# Fitting a minibinder to a fungal COQ10 START domain protein

How does a small helical binder cover an oily, aromatic surface that also carries charged groups? That is the problem posed by this site on the coenzyme Q-binding protein COQ10 START domain-containing protein from Sordariomycetes.

Target: MSTARALRPTRKLLPSTYHQTSILHPRRSFLTLPDASKPQVLTAARRLPYHHERLYDLIADVDSYVRFLPYCKVSRVTQWTSQPDTNGRRWPTQADLTAGWGGFEETYTSRLFCVPHLGVVEAISGDARTEIPASELQKQGLSDPGPGSSSSSSSSSSSSSSGRDRGVFKSLVTRWTVSPAEDATRSDRFQHDWSDVRLSIKFQFDNPLYMALSSAVGDKVAPVMVEAFVKQAEQILRDARKDAVNVR

Starting binder, 66 residues in three helices: GEEDMRELLRETWSESKEILREVARRAREAGDEELERAARELLRDLNAVEPEGAGPLLGPFLRLAV

Predicted structure:
């Protein structure tokens, strides 16, 4: 038992010096990898003068994404909740989305989790699982997709991968969150008129090069998507106000 | 909207090459020959195109925007 360590060169665990070296230099402080074993998260947020339920309805209208997301070429809801919720609404549970520009074009299927009382619309591709608690999913007639889950329950549990899951992503989770703007001490009436819209994109590539490159794109993608939504919300919700006035 | 992505790709094209050089350097120091080779090959491919032609090489990031 003696000295086996001394006789065989112990495998040198490569220290995680990459991470520390990246932190110590200004240029390298934004370079967060190459740790492909961890997902990365991109975020953006805007505060808007619209009621949170109206904004939520726009985000949950996934069929409309092709009209405002500049890189979305196709958006099509392919499955809905089998039962209406307590308000008589059905919510999308699966969509096909095509991203394209400059000779690149890919279509993928997203599983959708709409939880209006949390203000959450979550789209999941690849190996990712929802982080929404199962009890909250149950309230919406949604199921926990668990590993190797059987599709024998409600329609929201159908495994719906009707083609290839695309490409280079191991996992991709896009989460929109809409909430009343509560950080001001304004009156309750003002809370109904202002909302925070947050986008979170959590992703992991199979290819470690793309994980390393993600720092070059990360700061730009989520803001572009949120600004595109803001322009759509301004067009739709202002027009809806005009329509309500014109009814008279 | 296409102009915004074109600008995104152009800006990241230059930054991506800098990152690839750093990835190659660190992979070499770590003895990771497969990663070093992959980084140098992509860097070579990016050097061979204009930023507007980088779509097939960097386009997987468009999926983040849908």
């Amino acid at each position: 038992m003696s000295t086996a360590r001394a006789l065989r060169p112990t495998r040198k665990l490569l220290p995680s010096t990459y991470h520390q070296t990246s932190i110590l230099h200004p240029r390298r402080s934004f370079l967060t990898l190459p740790d492909a074993s961890k997902p990365q998260v991109l975020t953006a947020a805007r505060r808007l003068p619209y009621h949170h339920e109206r904004l939520y309805d726009l985000i949950a209208d996934v069929d409309s994404y092709v009209r405002f997301l500049p890189y979305c070429k196709v958006s099509r809801v392919t499955q809905w909740t089998s039962q209406p919720d307590t308000n008589g609404r059905r919510w999308p549970t699966q969509a096909d989305l095509t991203a394209g520009w400059g000779g690149f074009e890919e279509t993928y299927t997203s599983r959708l989790f709409c939880v209006p009382h949390l203000g959450v619309v979550e789209a999941i591709s690849g190996d990712a699982r929802t982080e929404i608690p199962a009890s909250e999913l149950q309230k919406q007639g949604l199921s926990d997709p668990g590993p190797g889950s059987s599709s024998s329950s409600s329609s929201s549990s159908s495994s719906s991968s009707s083609g290839r899951d695309r490409g280079v992503f191991k996992s991709l989770v896009t989460r929109w969150t809409v909430s009343p703007a509560e950080d001001a001490t304004r009156s309750d009436r003002f809370q109904h008129d202002w909302s925070d819209v947050r986008l979170s994109i959590k992703f992991q590539f199979d290819n470690p090069l793309y994980m390393a490159l993600s720092s070059a794109v990360g700061d730009k993608v989520a803001p572009v998507m949120v600004e595109a939504f803001v322009k759509q919300a301004e067009q739709i919700l202002r027009d809806a106000r005009k329509d309500a006035v014109n009814v008279r | 909207g296409e102009e915004d992505m074109r600008e995104l790709l152009r800006e990241t094209w230059s930054e991506s090459k800098e990152i690839l050089r750093e990835v190659a350097r660190r992979a070499r120091e770590a003895g990771d020959e497969e990663l070093e080779r992959a980084a140098r090959e992509l860097l070579r491919d990016l050097n061979a195109v204009e930023p507007e032609g980088a779509g097939p090489l960097l386009g997987p990031f468009l999926r983040l925007a849908v």

Every structure and binding effect here is computed, not measured. Swaps always name binder residues. Each variant is built on and compared with the working design, the best so far, which changes only when a variant improves on it.

## Ile19His/Pro60Tyr

Q: Should Ile19His/Pro60Tyr go into affinity maturation?

A: No; it is predicted to undermine binding. Ile19 in helix 1 rests against target Leu213 and Ala216, and Pro60 in helix 3 against target Phe104, Val168 and Tyr210. The variant cannot be placed reliably, so added polarity and bulk are only possible causes.

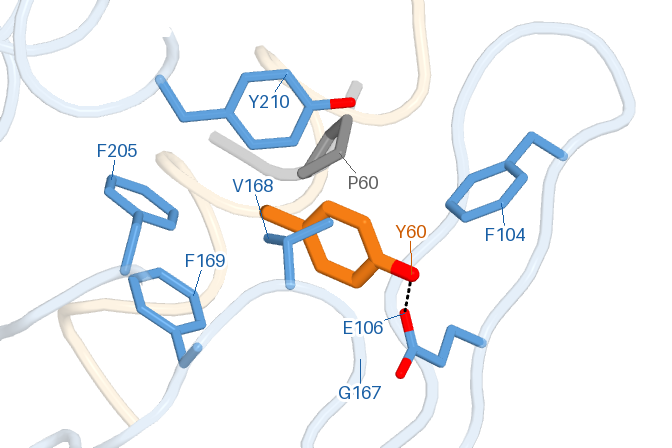
Pro60Tyr near target Phe104, Val168 and Tyr210, with the old side chain gray, the new one orange and target residues blue. Only one of the repeated predictions is pictured each time, with dashes for its possible hydrogen bonds; the text follows the consensus of the predictions, so the two can differ.

## Arg26Leu

Q: Does Arg26Leu cost us any binding?

A: No cost; predicted binding holds. In helix 1, arginine only grazes target Leu31 and Leu33, while leucine settles against both and Thr32. Losses elsewhere, including binder Pro60 against target Phe104, may offset this.

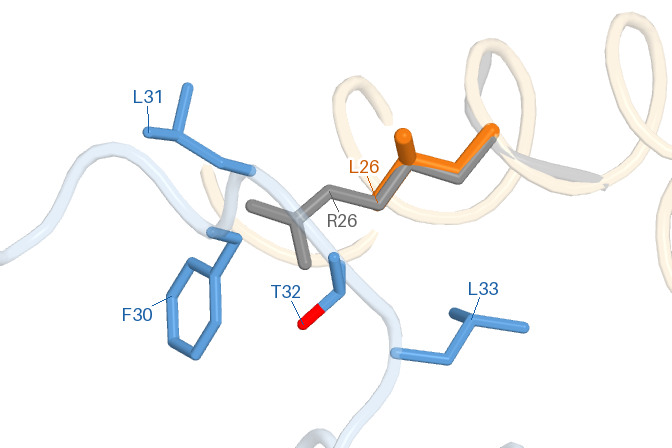
Arg26Leu near target Leu31, Thr32 and Leu33, with the old binder overlaid on the new pose.

## Gly1Met/Arg63Trp

Q: Does Gly1Met/Arg63Trp do anything to binding?

A: Not really; it is modelled as neutral. Position 1 has no lasting contact either way. In helix 3, Trp63 keeps target Tyr108 and Phe169 and adds Ala99, Glu106 and Thr107, perhaps compensating for a lost backbone hydrogen bond to Tyr108.

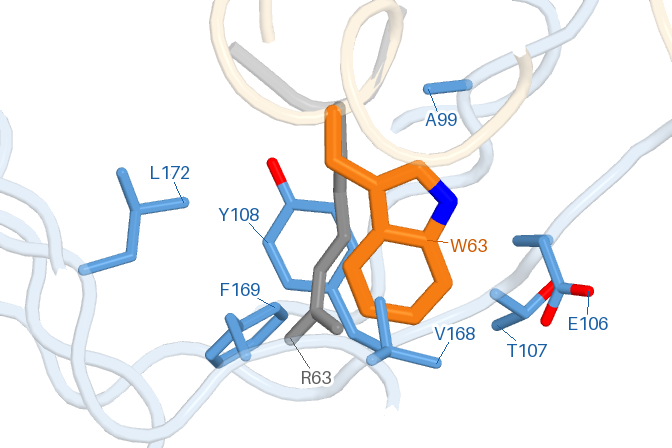
Arg63Trp among target Glu106, Tyr108 and Phe169.

## Glu15Arg

Q: Should Glu15Arg go into affinity maturation?

A: Yes; it is predicted to boost binding. This helix 1 position trades a salt bridge with target Lys220 for one with Asp219, and now lies against target Ala216. Arginine's reach and added packing apparently outweigh the nearby positive lysine. The working design takes Glu15Arg.

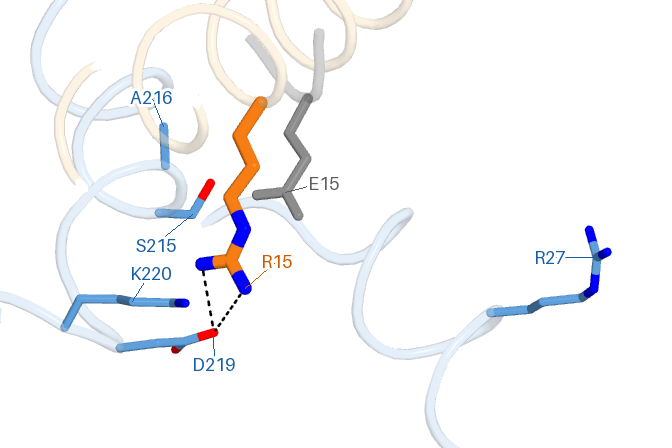
Glu15Arg near target Ala216, Asp219 and Lys220.

## Leu8Met/Thr12Tyr

Q: Does Leu8Met/Thr12Tyr cost us any binding?

A: No; computed binding holds. In helix 1, position 8 shifts from target Tyr71 and Lys220 to Val224, while position 12 keeps target Val217 and adds Ala216. Helix 3 sheds some packing, so contact seems merely redistributed.

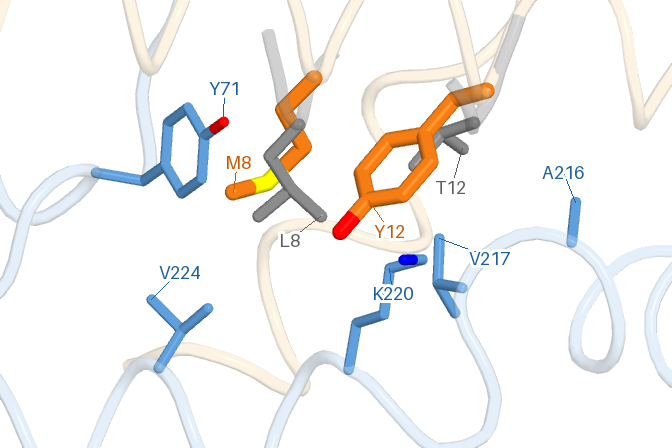
Leu8Met/Thr12Tyr near target Tyr71, Ala216, Val217 and Val224.

## Val66Met

Q: Does Val66Met affect binding at all?

A: Not really, by prediction. The binder's last residue nestles among target Tyr71, Cys72, Leu97, Ala99 and Tyr108. Methionine gives up the tyrosines and reaches target Thr98, apparently an even exchange.

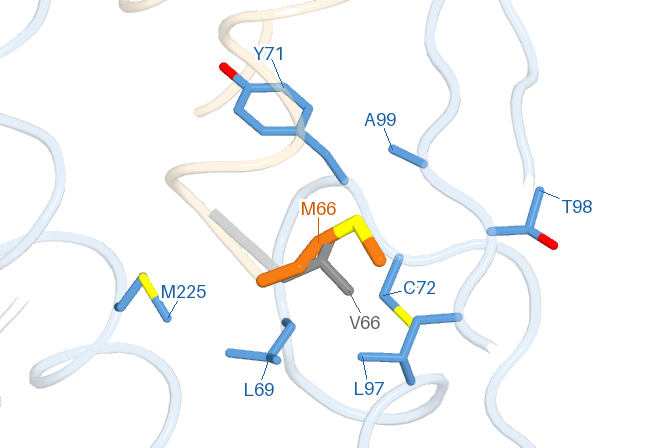
Val66Met among target Cys72, Leu97, Thr98 and Ala99.

## Met5Val/Ala38Gln

Q: Should Met5Val/Ala38Gln go into affinity maturation?

A: Optional; predicted binding is unaffected, and the working design stays. Valine in helix 1 meets target Pro70 and Tyr71 as methionine does. Position 38 in helix 2 only skims the surface around target Leu209 with either side chain.

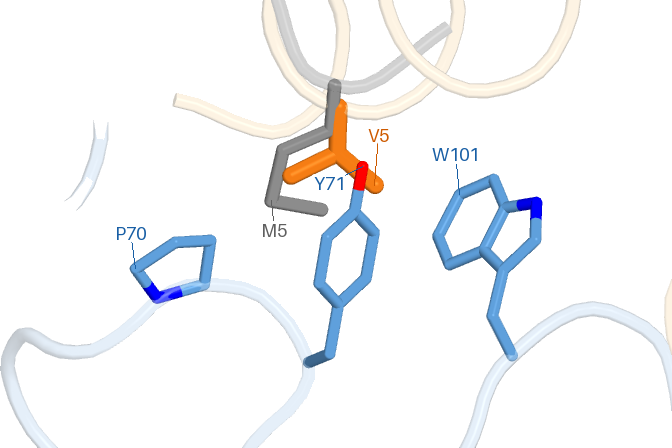
Met5Val beside target Pro70, Tyr71 and Trp101.

## Ala38Val/Arg63Leu

Q: Does Ala38Val/Arg63Leu cost us any binding?

A: Yes, predicted binding drops. Position 38 stays marginal, while Leu63 keeps target Tyr108 and Phe169 and exchanges Leu172 for Ala99, Glu106 and Val168. Tryptophan is tolerated at 63, so lost charge alone is an unlikely cause. The contacts do not clearly explain the drop or single out either swap.

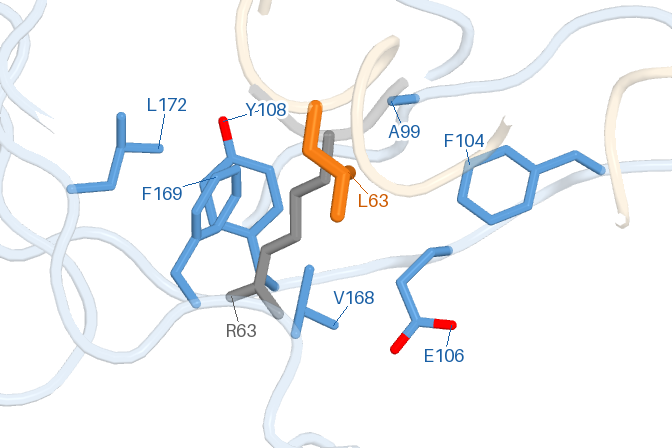
Arg63Leu among target Glu106, Tyr108, Phe169 and Leu172.

## Ala39Trp/Pro56Asp

Q: Does Ala39Trp/Pro56Asp do anything to binding?

A: Yes, it greatly weakens modelled binding. Ala39 in helix 2 just brushes target Leu209, as Pro56 in helix 3 does target Gly102 and Phe104. No trustworthy pose emerges for the variant. A bulky ring or a new charge might disturb the binder's fold or its approach.

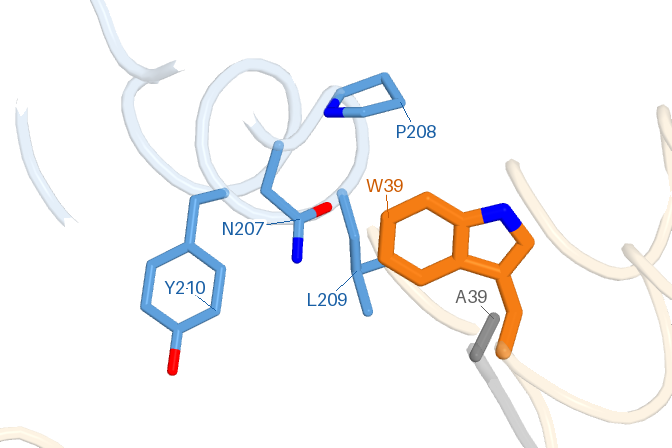
Ala39Trp near target Leu209 and Tyr210, with the variant overlaid on the earlier design's pose.

## Met5Glu/Leu62Phe

Q: Should Met5Glu/Leu62Phe go into affinity maturation?

A: Optional; no change in binding is expected, and neither swap is kept. Glu5 still meets target Pro70 and Tyr71. In helix 3, Phe62 retains target Tyr71 and Trp101 but leaves Gly100 and Phe104, suggesting those lost contacts matter little.

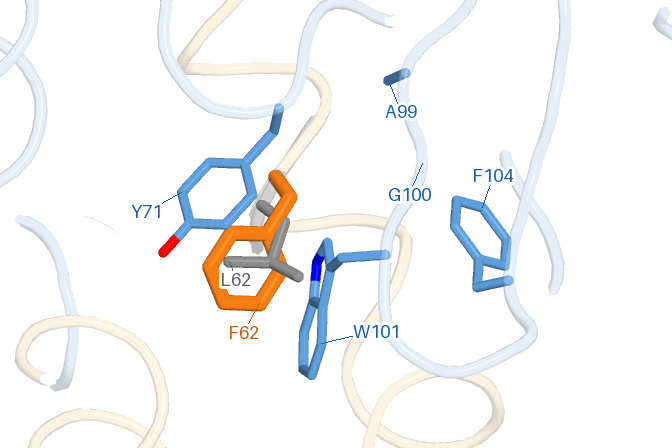
Leu62Phe near target Tyr71, Trp101 and Phe104.

## Leu9Met/Ala65Met

Q: Does Leu9Met/Ala65Met cost us any binding?

A: No, it brings a large predicted gain. Position 9 in helix 1 stays against target Trp101. In helix 3, Met65 keeps alanine's partners, target Tyr71 and Met225, and reaches Val221, plausibly filling spare hydrophobic space. Binder Arg15, Glu18 and Ile19 also pick up target Phe30. Neither swap is tested alone, and both enter the working design.

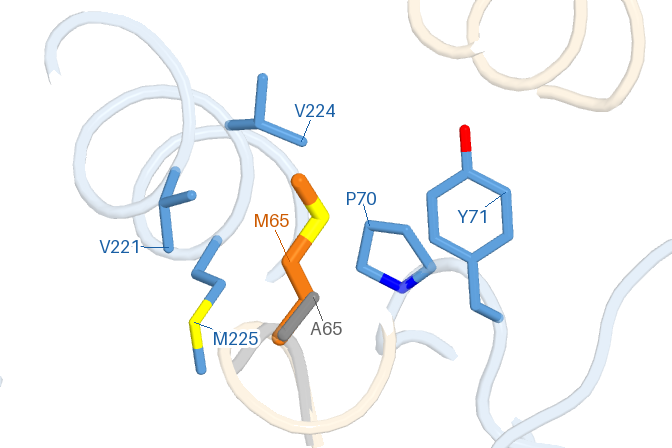
Ala65Met among target Tyr71, Val221 and Met225.

## Val66Arg

Q: Does Val66Arg affect binding at all?

A: Yes, it weakens predicted binding. Arginine keeps target Leu97 but loses valine's contacts with Cys72, Ala99 and Tyr108. This largely nonpolar pocket probably offers a long, charged side chain little in return for shedding water.

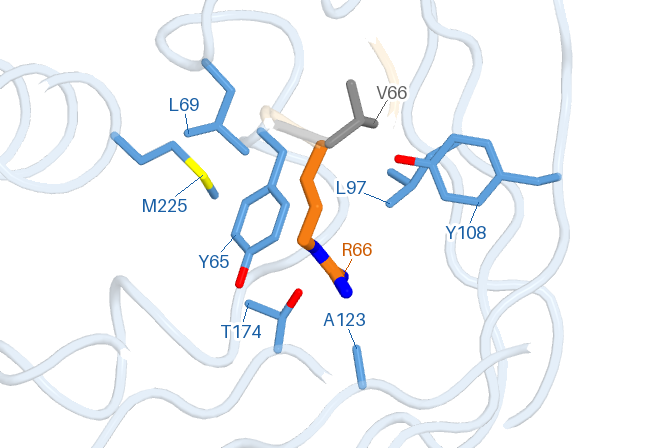
Val66Arg near target Leu69, Leu97 and Tyr108.

## Glu2Tyr

Q: Should Glu2Tyr go into affinity maturation?

A: Optional; computed binding is unaffected, so glutamate stays. At the start of helix 1, glutamate has no settled partner, whereas tyrosine reaches target Trp101. Such a peripheral contact may be too exposed to help.

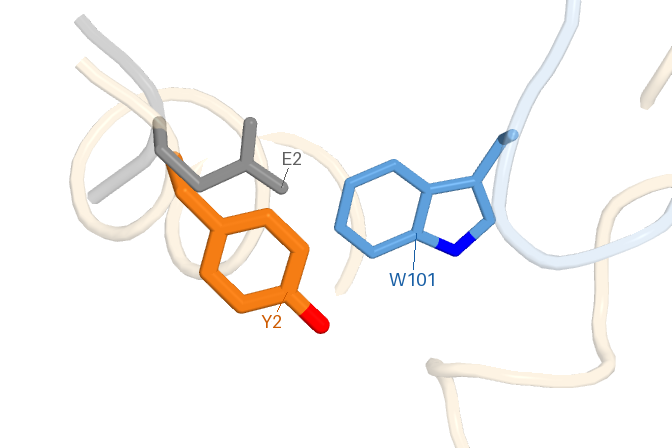
Glu2Tyr beside target Trp101.

## Glu22Leu/Met65Phe

Q: Does Glu22Leu/Met65Phe cost us any binding?

A: No cost; modelled binding holds. Position 22 in helix 1 only grazes target Leu31 either way. Phe65 keeps target Tyr71 and Val221, trading Met225 for Pro70, Val217 and Val224. This space seems to accept either large hydrophobic side chain.

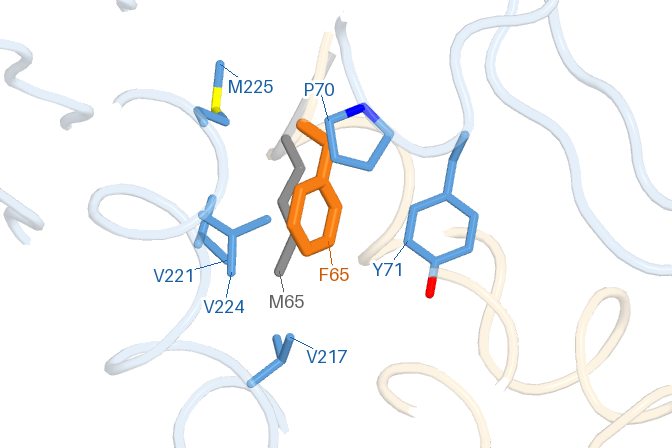
Met65Phe among target Tyr71, Val217, Val221 and Val224.

## Val66Tyr

Q: Does Val66Tyr do anything to binding?

A: Yes, it sharply weakens predicted binding. Tyrosine keeps valine's partners, adds target Leu69 and hydrogen-bonds to the backbone of target Pro70, Tyr71 and Cys72, none of which explains the decline. Elsewhere, binder Arg6 loses target Trp101 and binder Arg15 loses target Phe30, so accommodating the ring may strain the wider fit.

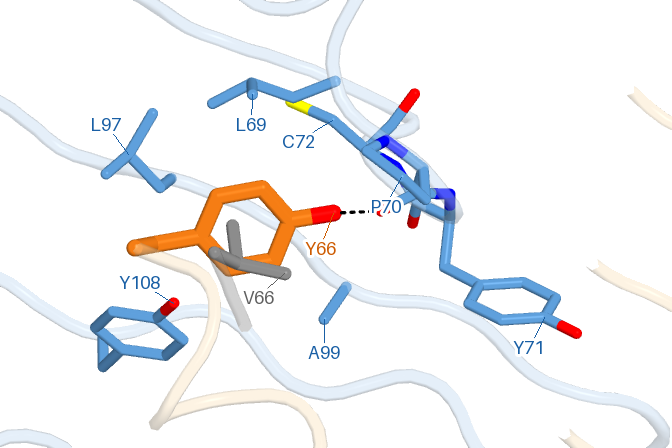
Val66Tyr among target Leu69, Pro70, Tyr71 and Cys72.

## Asp4Glu/Phe61Leu

Q: Should Asp4Glu/Phe61Leu go into affinity maturation?

A: Yes; it is expected to boost binding. Position 4 in helix 1 remains at the fringe of target Lys231. In helix 3, Leu61 keeps target Phe205, Leu213 and Ser214 but releases Val217, while binder Val66 regains target Tyr71. The smaller side chain may seat the helix better, though the credit cannot be divided. Both swaps join the working design.

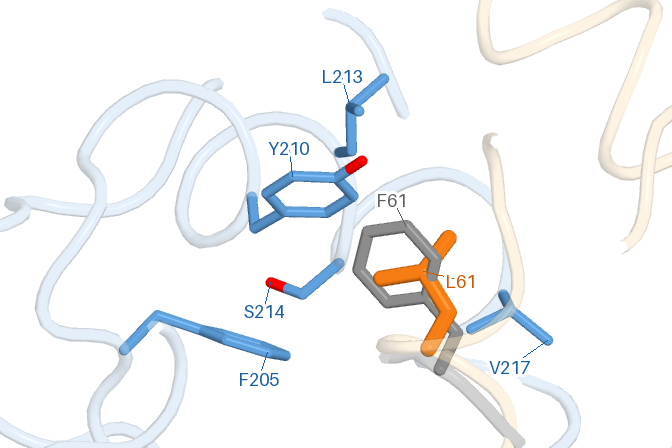
Phe61Leu among target Phe205, Leu213, Ser214 and Val217.

## Val66Gln

Q: Does Val66Gln cost us any binding?

A: No; predicted binding holds. Glutamine keeps target Cys72, Leu97, Ala99 and Tyr108. It loses target Tyr71 and a backbone hydrogen bond to Tyr108, but bonds to the backbone of Pro70. A flexible, uncharged amide with a partner seems acceptable here.

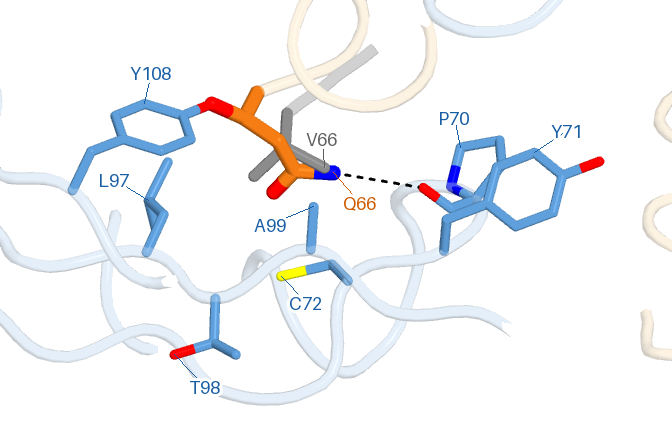
Val66Gln near target Pro70, Cys72, Leu97 and Tyr108.

## Thr12Ile/Leu64Ile

Q: Does Thr12Ile/Leu64Ile affect binding at all?

A: Not really; it is computed to be neutral. Ile12 firms up a glancing contact with target Val217. In helix 3, Ile64 keeps target Phe169, Phe203 and Val221 and adds Phe205. Leucine probably covers this patch well enough already.

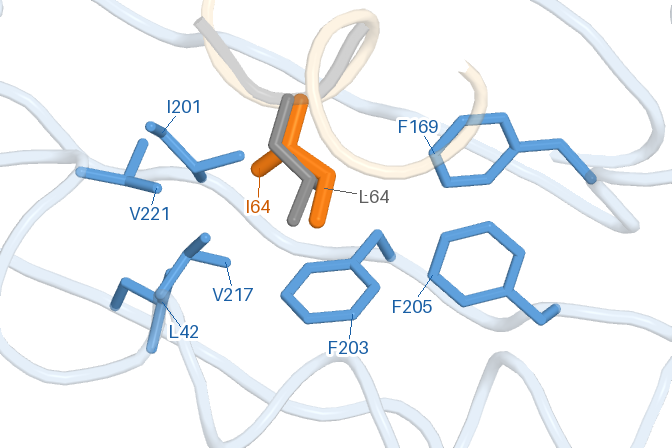
Leu64Ile among target Phe169, Phe203, Phe205 and Val221.

## What this target wants

The best design carries Asp4Glu/Leu9Met/Glu15Arg/Phe61Leu/Ala65Met. Its interface is confidently modelled, and it is predicted to bind far better than the start.

Final binder: GEEEMRELMRETWSRSKEILREVARRAREAGDEELERAARELLRDLNAVEPEGAGPLLGPLLRLMV

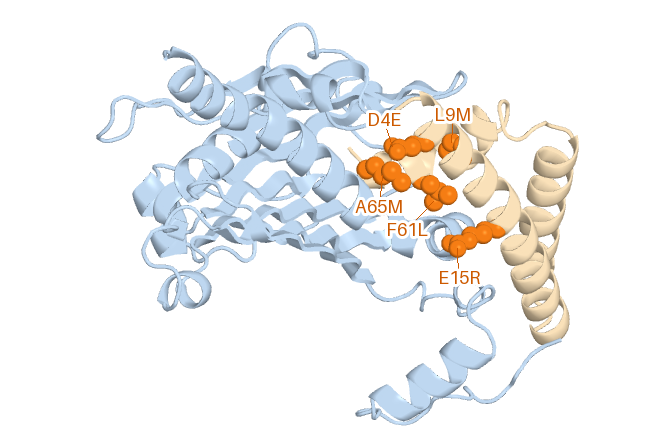
The whole final complex, target pale blue and binder pale orange, with side chains that differ from the start as orange spheres.

The predictions favor a largely hydrophobic end to helix 3. That means leucine at binder position 61 against target Phe205 and Leu213, and nonpolar side chains at 62 and 64 against the target's aromatic rings. Position 65 suits methionine or phenylalanine reaching target Tyr71 and Val221. Position 66 accepts valine, methionine or glutamine, and 63 accepts arginine or tryptophan against target Tyr108 and Phe169.

Along helix 1, they favor binder Met9 against target Trp101, binder Ile19 against target Leu213, and matched charges: binder Glu11 with target Lys220, and binder Arg15 with target Asp219. Of the retained swaps, only Glu15Arg is tested alone.

They disfavor arginine and especially tyrosine at 66, along with the pairs Ile19His/Pro60Tyr, Ala38Val/Arg63Leu and Ala39Trp/Pro56Asp. Extra contacts at binder positions 2, 12 and 26 bring no predicted gain in these variants, so suitable size and charge appear to matter more than touching more of the target.